# Nanobody replacements against a bacterial plasmid stabilization protein

Target, a bacterial plasmid stabilization protein: MGYSLIFTDAYNQRAARWLRRHPDLRTQYLRTLQILQTNPYHPSLRLHVLSGKLQGIYAISINLSYRITLEFLIEDKQIIPINIGSHDVVY

Starting binder, a nanobody (VHH): EVQLVESGGGVVQPGRSLRLSCAASGFLIILYTMHWVRQAPGKGLEWIGNIGVLLQTNYNPSLKSLVTISRDDSTNTLYLQMNSLRAEDTAIYYCARATYSRRGGYYLDYWGKGTLVTVSS

This is the structural model for those sequences.
Amino acid sequence: MGYSLIFTDAYNQRAARWLRRHPDLRTQYLRTLQILQTNPYHPSLRLHVLSGKLQGIYAISINLSYRITLEFLIEDKQIIPINIGSHDVVY
Amino acid sequence: EVQLVESGGGVVQPGRSLRLSCAASGFLIILYTMHWVRQAPGKGLEWIGNIGVLLQTNYNPSLKSLVTISRDDSTNTLYLQMNSLRAEDTAIYYCARATYSRRGGYYLDYWGKGTLVTVSS
């Protein structure tokens, strides 16, 4: 049904830095996580797998500018965010 | 630099309500699951409940009808509302931050110094 979101220290440090720079996006950030927990395949997230050096890592969209990269552990129903930021920062 | 400062404790009559605050600094409260824990005189720690990143709450079943945990993201503050206070609710009340370690799972890494609530007629 739903997925467990696991927030590591490493991710939280990156998210804190991003949120300090974008305090106006706190509500959108939490909404994105809400959707991700409920249905990671929701179209608004644009869930997709990355290639190259990030092969096997997934990304979702917060909005047109910002994304969250994550590990998507389907069998365990766990999602582990890795990084957050603009395209150049997360890829 | 991570700090948690509880406030709102004091002497209160049985049957009354009390709201405790926990001001967080050095981190964003919206990124962490936050807990309330209490310790009555001469007793061990008793978990009261928590509030998760997505505002989901969980409570100690013995306290569920008497307490409500909330947070205010704009002031970076955690709250504990307690109703129908009894003498047995006399305790030091702590807020604490949860963190995840892949090796150890969830644990409480930072604690406030606590605020004393005394329920006395």

The site is largely helical. The binder's CDR1 loop lies against target N12, A15, A16, L19 and R26, while CDR2 meets L33, Q34, Q37 and the loop residue F7. CDR3 reaches target I6 in that same loop and E71 on a strand. Residues are numbered sequentially along each chain, not by an antibody scheme.

All structures and outcomes here are computed, and none of these binders has been made or measured. Each trial alters the running best, initially the starting binder.

## CDR3 and CDR2 around the site

Trial 1. Binder S101, in CDR3, has no steady contact with the target. What does S101T do?

Result: It is predicted to bind about as well, and serine stays. T101 grazes target I6, while binder I30 trades target L19 for L30. The added methyl group probably buries too little surface to matter.

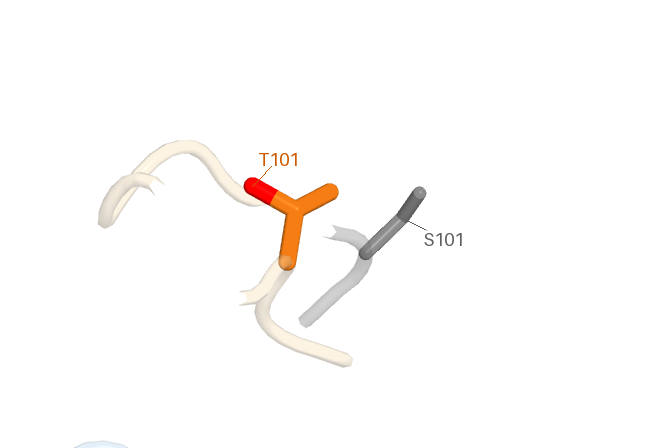
S101T is shown with the old side chain gray and the new one orange; target residues, blue in other close-ups, are too distant to appear. Here and below, any dashes link polar atoms that lie close in one sampled model; some don't hold up in repeat predictions, and the text doesn't count them.

Trial 2. Binder L54, in CDR2, rests against target L33, Q34 and Q37. How does L54N fare?

Result: It is predicted to bind far worse, with no reliable placement on the target. Asparagine is shorter and polar, so it likely cannot replace leucine's nonpolar contact with the helix.

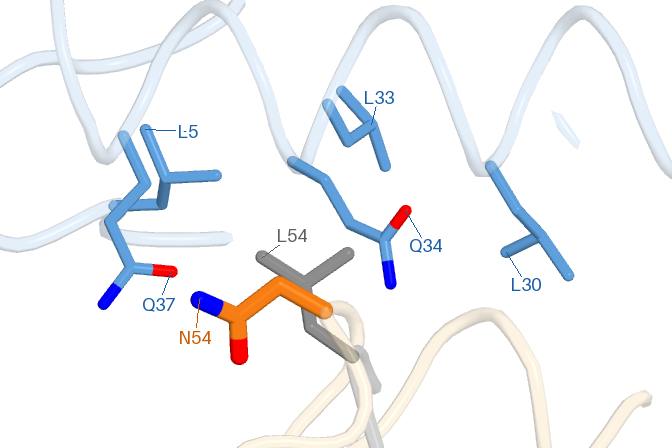
L54N is shown with target L5, L30, L33, Q34 and Q37.

## CDR1 against the helix bearing A15 and A16

Trial 3. Binder L31 touches target N12, A15, A16 and L19, and its backbone hydrogen-bonds to N12. What follows from L31W?

Result: The variant is predicted to bind far worse. No dependable complex emerges, so its contacts are unknown. The small alanines probably let the helix approach closely, leaving too little room for tryptophan.

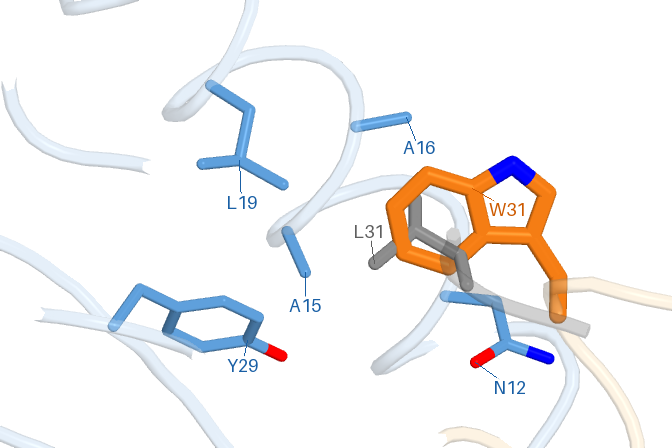
L31W appears beside target N12, A15, A16, L19 and Y29.

Trial 4. What if the same leucine, between target N12 and L19, takes the replacement L31Q?

Result: This too is predicted to bind far worse, and its position is uncertain. Glutamine is near leucine in size, which suggests that burying a polar amide here is costly in itself.

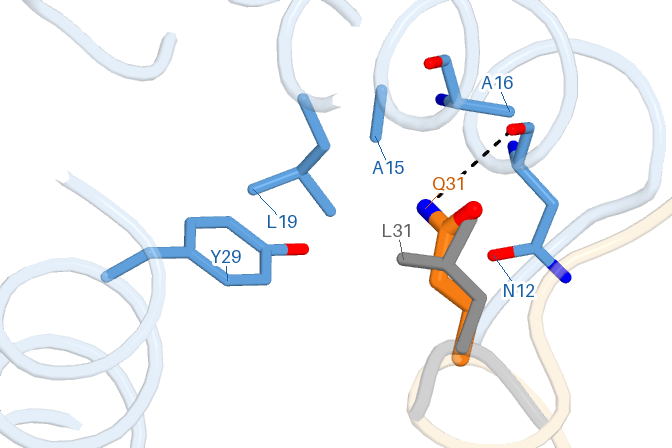
L31Q appears beside target N12, A15, A16, L19 and Y29.

Trial 5. How does that stretch of helix respond when L31K replaces the leucine?

Result: The lysine variant is predicted to bind far worse and has no convincing bound arrangement. Its charge would likely lose water without finding a partner. Together, these replacements point to a need for both moderate size and nonpolar character.

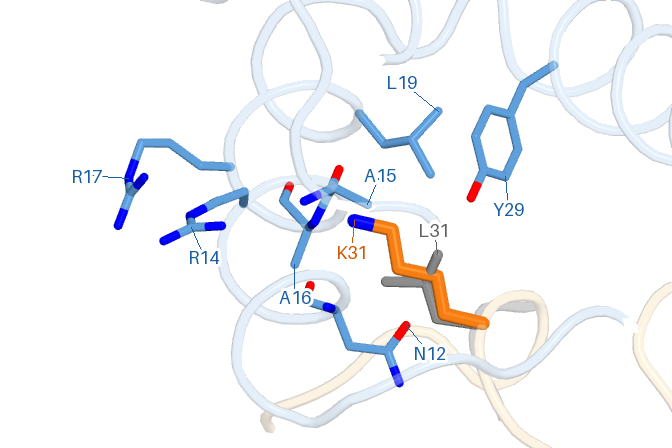
L31K is overlaid on the earlier design's pose, near target residues including N12, A15, A16 and L19.

## CDR2 along the helix bearing L33

Trial 6. Binder L54 still lies against target L33, Q34 and Q37. What is the effect of L54Q?

Result: It is predicted to bind far worse, without a trustworthy pose. Glutamine reaches farther than asparagine yet also fails, so polarity is a likelier shared cause than length.

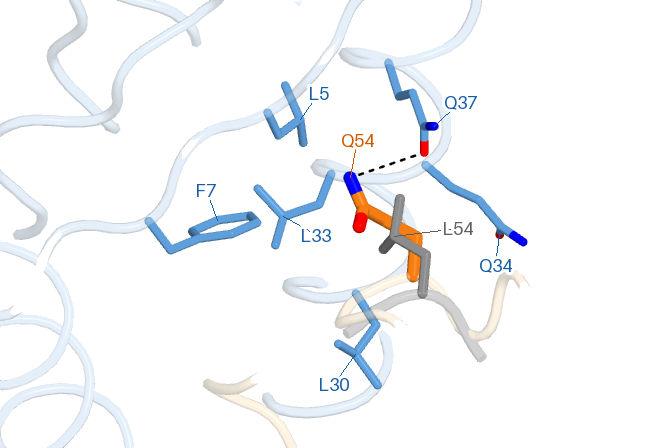
L54Q is drawn with target L5, F7, L30, L33, Q34 and Q37.

Trial 7. The neighboring binder residue, L55, makes no consistent target contact. What happens with L55F?

Result: The design is predicted to bind better and becomes the running best. F55 reaches target L30, as do binder I30 and L54. The larger ring plausibly completes a hydrophobic cluster around that leucine.

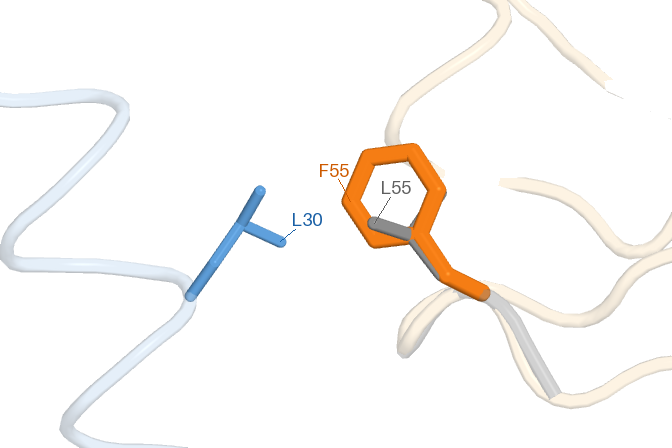
L55F is drawn with target L30.

## CDR1 and CDR2 near L19, F7 and N12

Trial 8. Binder L28, in CDR1, leans on target A16 and L19. How does L28I compare?

Result: It is predicted to bind far worse. I28 keeps target A16 but loses L19, and binder L54 loses target L30. Isoleucine branches nearer the backbone than leucine does, so shape probably matters here even when size and hydrophobicity are preserved.

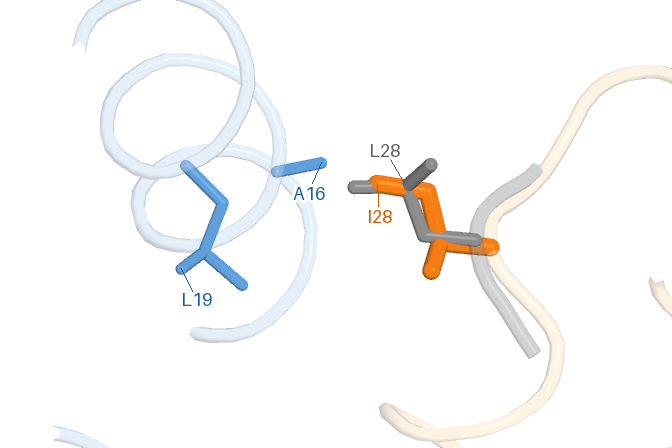
L28I is shown next to target A16 and L19.

Trial 9. Binder V53, in CDR2, contacts target F7. What does V53G do?

Result: The glycine variant is predicted to bind far worse and cannot be placed with confidence. Removing the side chain likely leaves a gap beside F7 and may loosen CDR2.

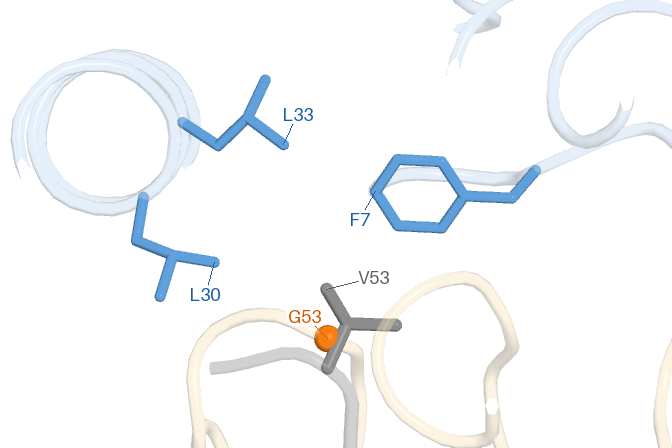
V53G is shown with target F7, L30 and L33.

Trial 10. Binder Y32, in CDR1, lies against target N12. What comes of Y32L?

Result: It is predicted to bind far worse, and its bound geometry is unresolved. Leucine lacks tyrosine's flat ring and hydroxyl, either of which may suit this polar part of the helix.

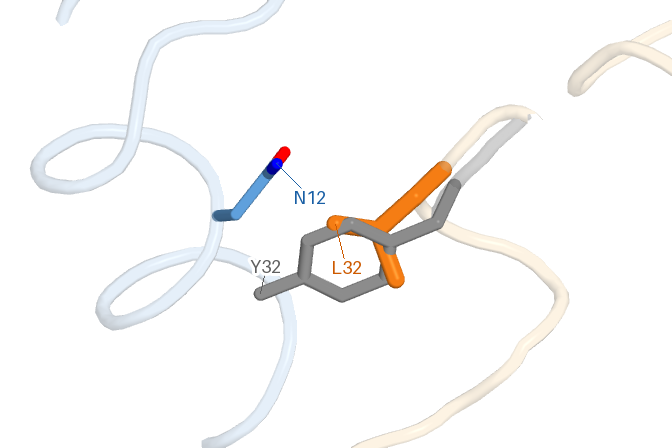
Y32L appears with target N12.

Trial 11. Returning to binder V53 and its contact with target F7, how does V53D fare?

Result: The variant is predicted to bind far worse, with no credible complex. A carboxylate is probably costly to bury beside phenylalanine. Like glycine, aspartate also removes valine's nonpolar surface.

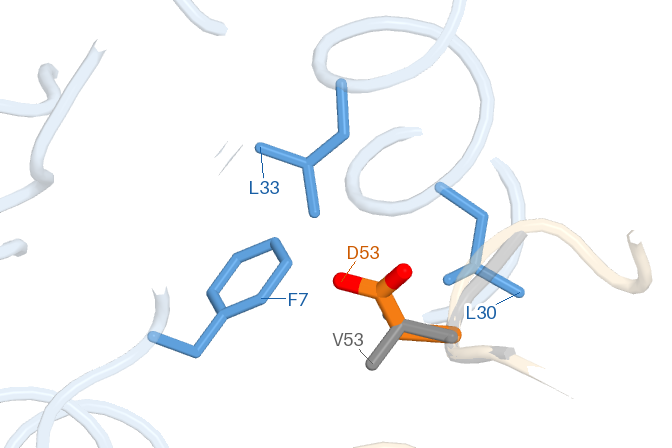
V53D is overlaid on the earlier design's pose, with target F7, L30 and L33.

Trial 12. What happens when Y32D replaces the binder tyrosine that touches target N12?

Result: It is predicted to bind far worse, and no reliable contacts can be read. Since both a nonpolar and an acidic replacement fail, the likely cause is the loss of tyrosine's particular shape or hydrogen bonding.

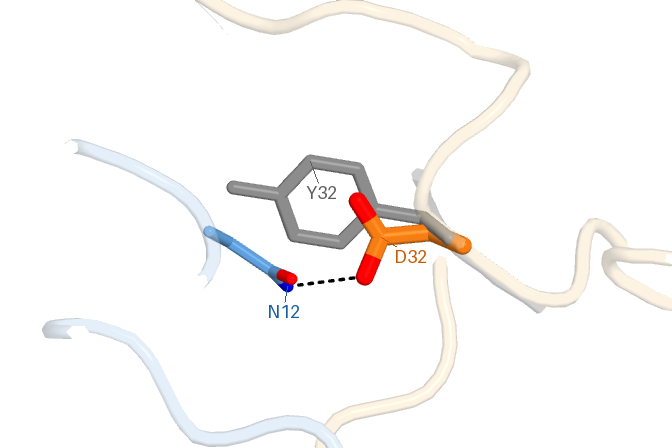
Y32D appears with target N12.

## CDR3 beside the target loop

Trial 13. Binder Y106 only brushes target L5, I6 and F7. What is the effect of Y106E?

Result: The design is predicted to bind worse. E106 holds no steady target contact, and binder L54 loses target L30. Tyrosine may shelter these nonpolar residues or support the binder's loops.

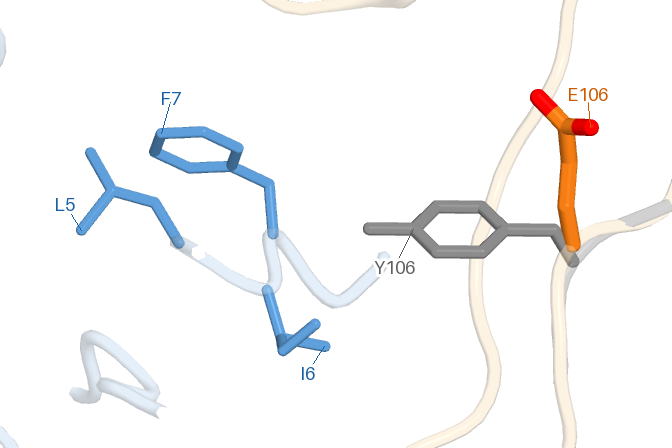
Y106E is drawn with target L5, I6 and F7.

Trial 14. Starting from that same light contact with target L5, I6 and F7, what does Y106I do?

Result: It is predicted to bind far worse. I106 also lacks steady contact, and binder L54 again loses target L30, although binder Y100 gains target T8. Hydrophobicity alone apparently cannot stand in for tyrosine. The contacts do not explain why isoleucine costs more than glutamate.

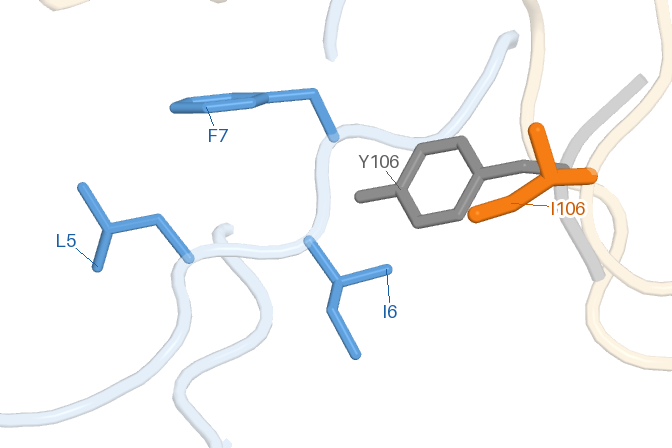
Y106I is drawn with target L5, I6 and F7.

## CDR1 and CDR3 across the helices and loop

Trial 15. In the running best, binder I30 of CDR1 touches target R26 and L30. How does I30M compare?

Result: It is predicted to bind better and is carried forward with F55. M30 keeps those contacts and adds target L19 and Y29. Its longer, flexible side chain likely fills space between the helices that isoleucine cannot reach.

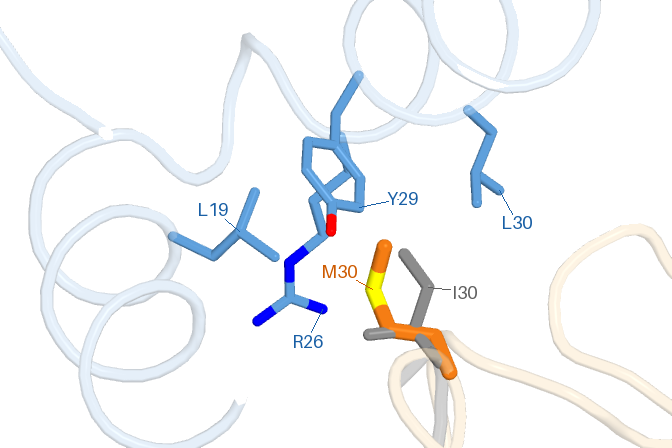
I30M is shown among target L19, R26, Y29 and L30.

Trial 16. Binder S101 still has no steady target partner. What does S101T do with M30 and F55 present?

Result: Predicted binding is essentially unchanged, so serine remains. T101 skims target I6, while binder Y100 loses its contact there. As before, the methyl group seems to offer no net benefit.

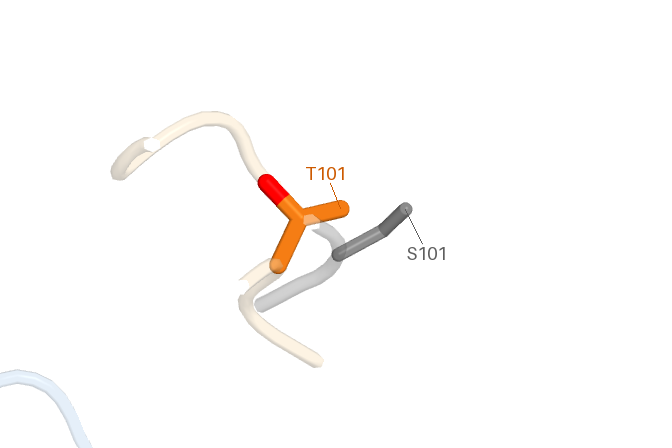
S101T is shown with no target residue near enough to draw.

Trial 17. Binder T99, in CDR3, makes marginal contact with target D9. What follows from T99R?

Result: It is predicted to bind about equally well and is not kept. R99 lies against D9 and forms a salt bridge, but binder Y32 loses the hydrogen bond it makes to D9 in the running best. The exchange, along with the cost of drawing charges out of water, may cancel the gain.

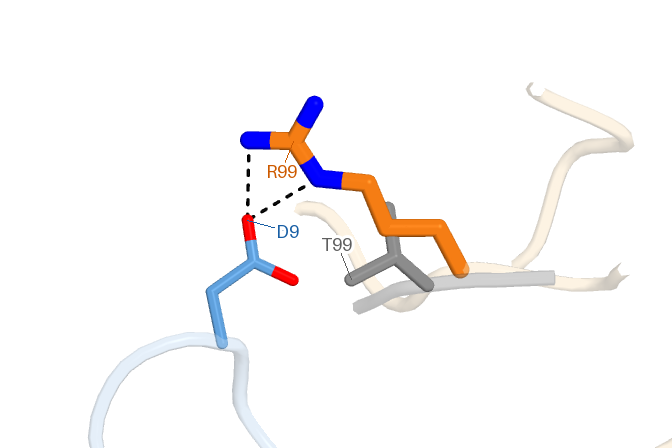
T99R is shown beside target D9.

Trial 18. Binder L28 contacts target A16 and L19. What happens with L28F?

Result: The variant is predicted to bind better and becomes the running best. F28 retains target A16 and L19 and extends to R20, though binder Y32 loses its hydrogen bond to D9. The ring probably helps by covering more of the helix, where isoleucine covers less.

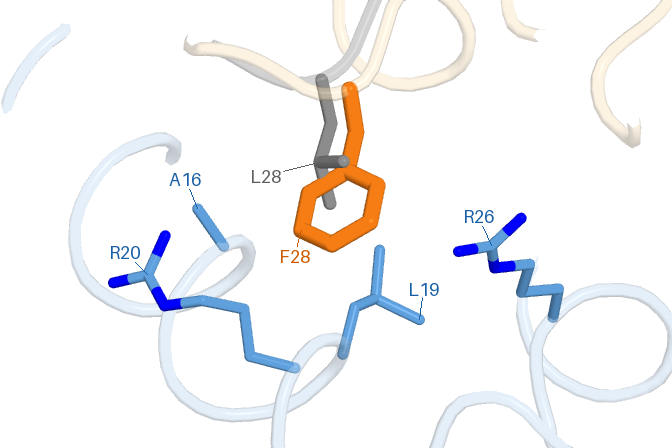
L28F appears with target A16, L19, R20 and R26.

Trial 19. Binder Y100, in CDR3, rests on target I6. How does Y100S fare?

Result: It is predicted to bind worse, and tyrosine stays. S100 hydrogen-bonds to the backbone of target F7 but gives up the I6 contact. The new bond probably just replaces one to water and cannot repay the lost nonpolar burial.

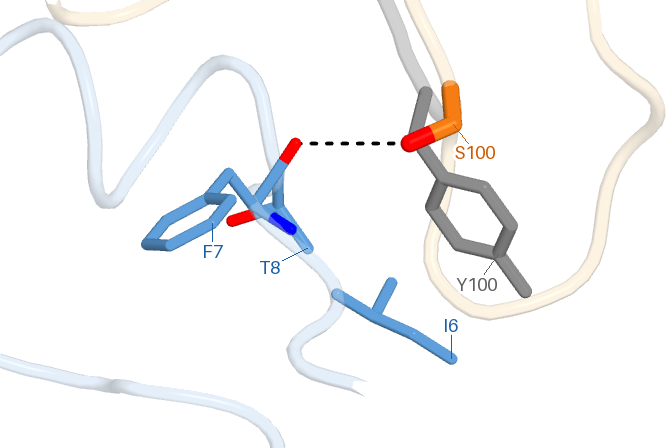
Y100S appears with target I6, F7 and T8.

## The whole interface

The overall best design carries L28F/I30M/L55F. It is predicted to bind far better than the starting nanobody, and its interface is modelled with confidence.

Final sequence: EVQLVESGGGVVQPGRSLRLSCAASGFFIMLYTMHWVRQAPGKGLEWIGNIGVLFQTNYNPSLKSLVTISRDDSTNTLYLQMNSLRAEDTAIYYCARATYSRRGGYYLDYWGKGTLVTVSS

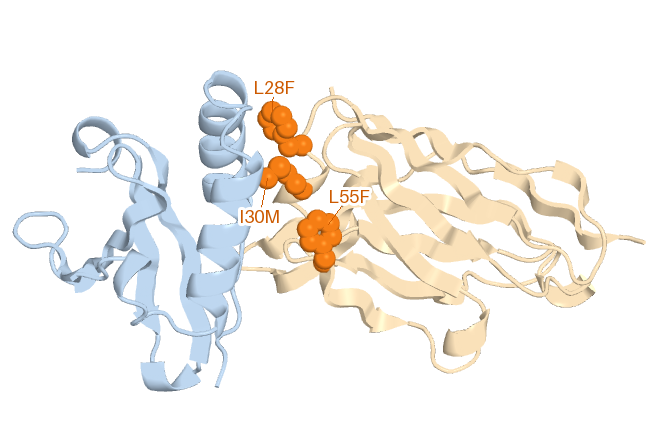
The final complex shows the target in pale blue and the binder in pale orange, with the L28F/I30M/L55F side chains as orange spheres.

The predictions favor broad, well-fitted nonpolar contact with the target helices. In CDR1, this means phenylalanine at 28 over target A16, L19 and R20, and flexible methionine at 30 reaching L19, R26, Y29 and L30. In CDR2, it means phenylalanine at 55 against target L30. Each extends the reach of a position that is already hydrophobic.

They also favor keeping the binder residues that appear to anchor the interface: leucine at 31 against target A15, A16 and L19, tyrosine at 32 against N12, valine at 53 against F7, and leucine at 54 along L30, L33, Q34 and Q37. In CDR3, tyrosine is preferred at 100 and 106, despite the light contact at 106. Binder R102 forms a salt bridge with target E71 and touches I80, though no trial tests its contribution.

The predictions argue against polar or charged side chains at binder 31, 53 and 54, tryptophan's bulk at 31, glycine at 53, isoleucine's early branch at 28, and removal of the rings at 32, 100 and 106. A new salt bridge or hydrogen bond brings no predicted gain in these trials when it comes at the expense of an existing contact.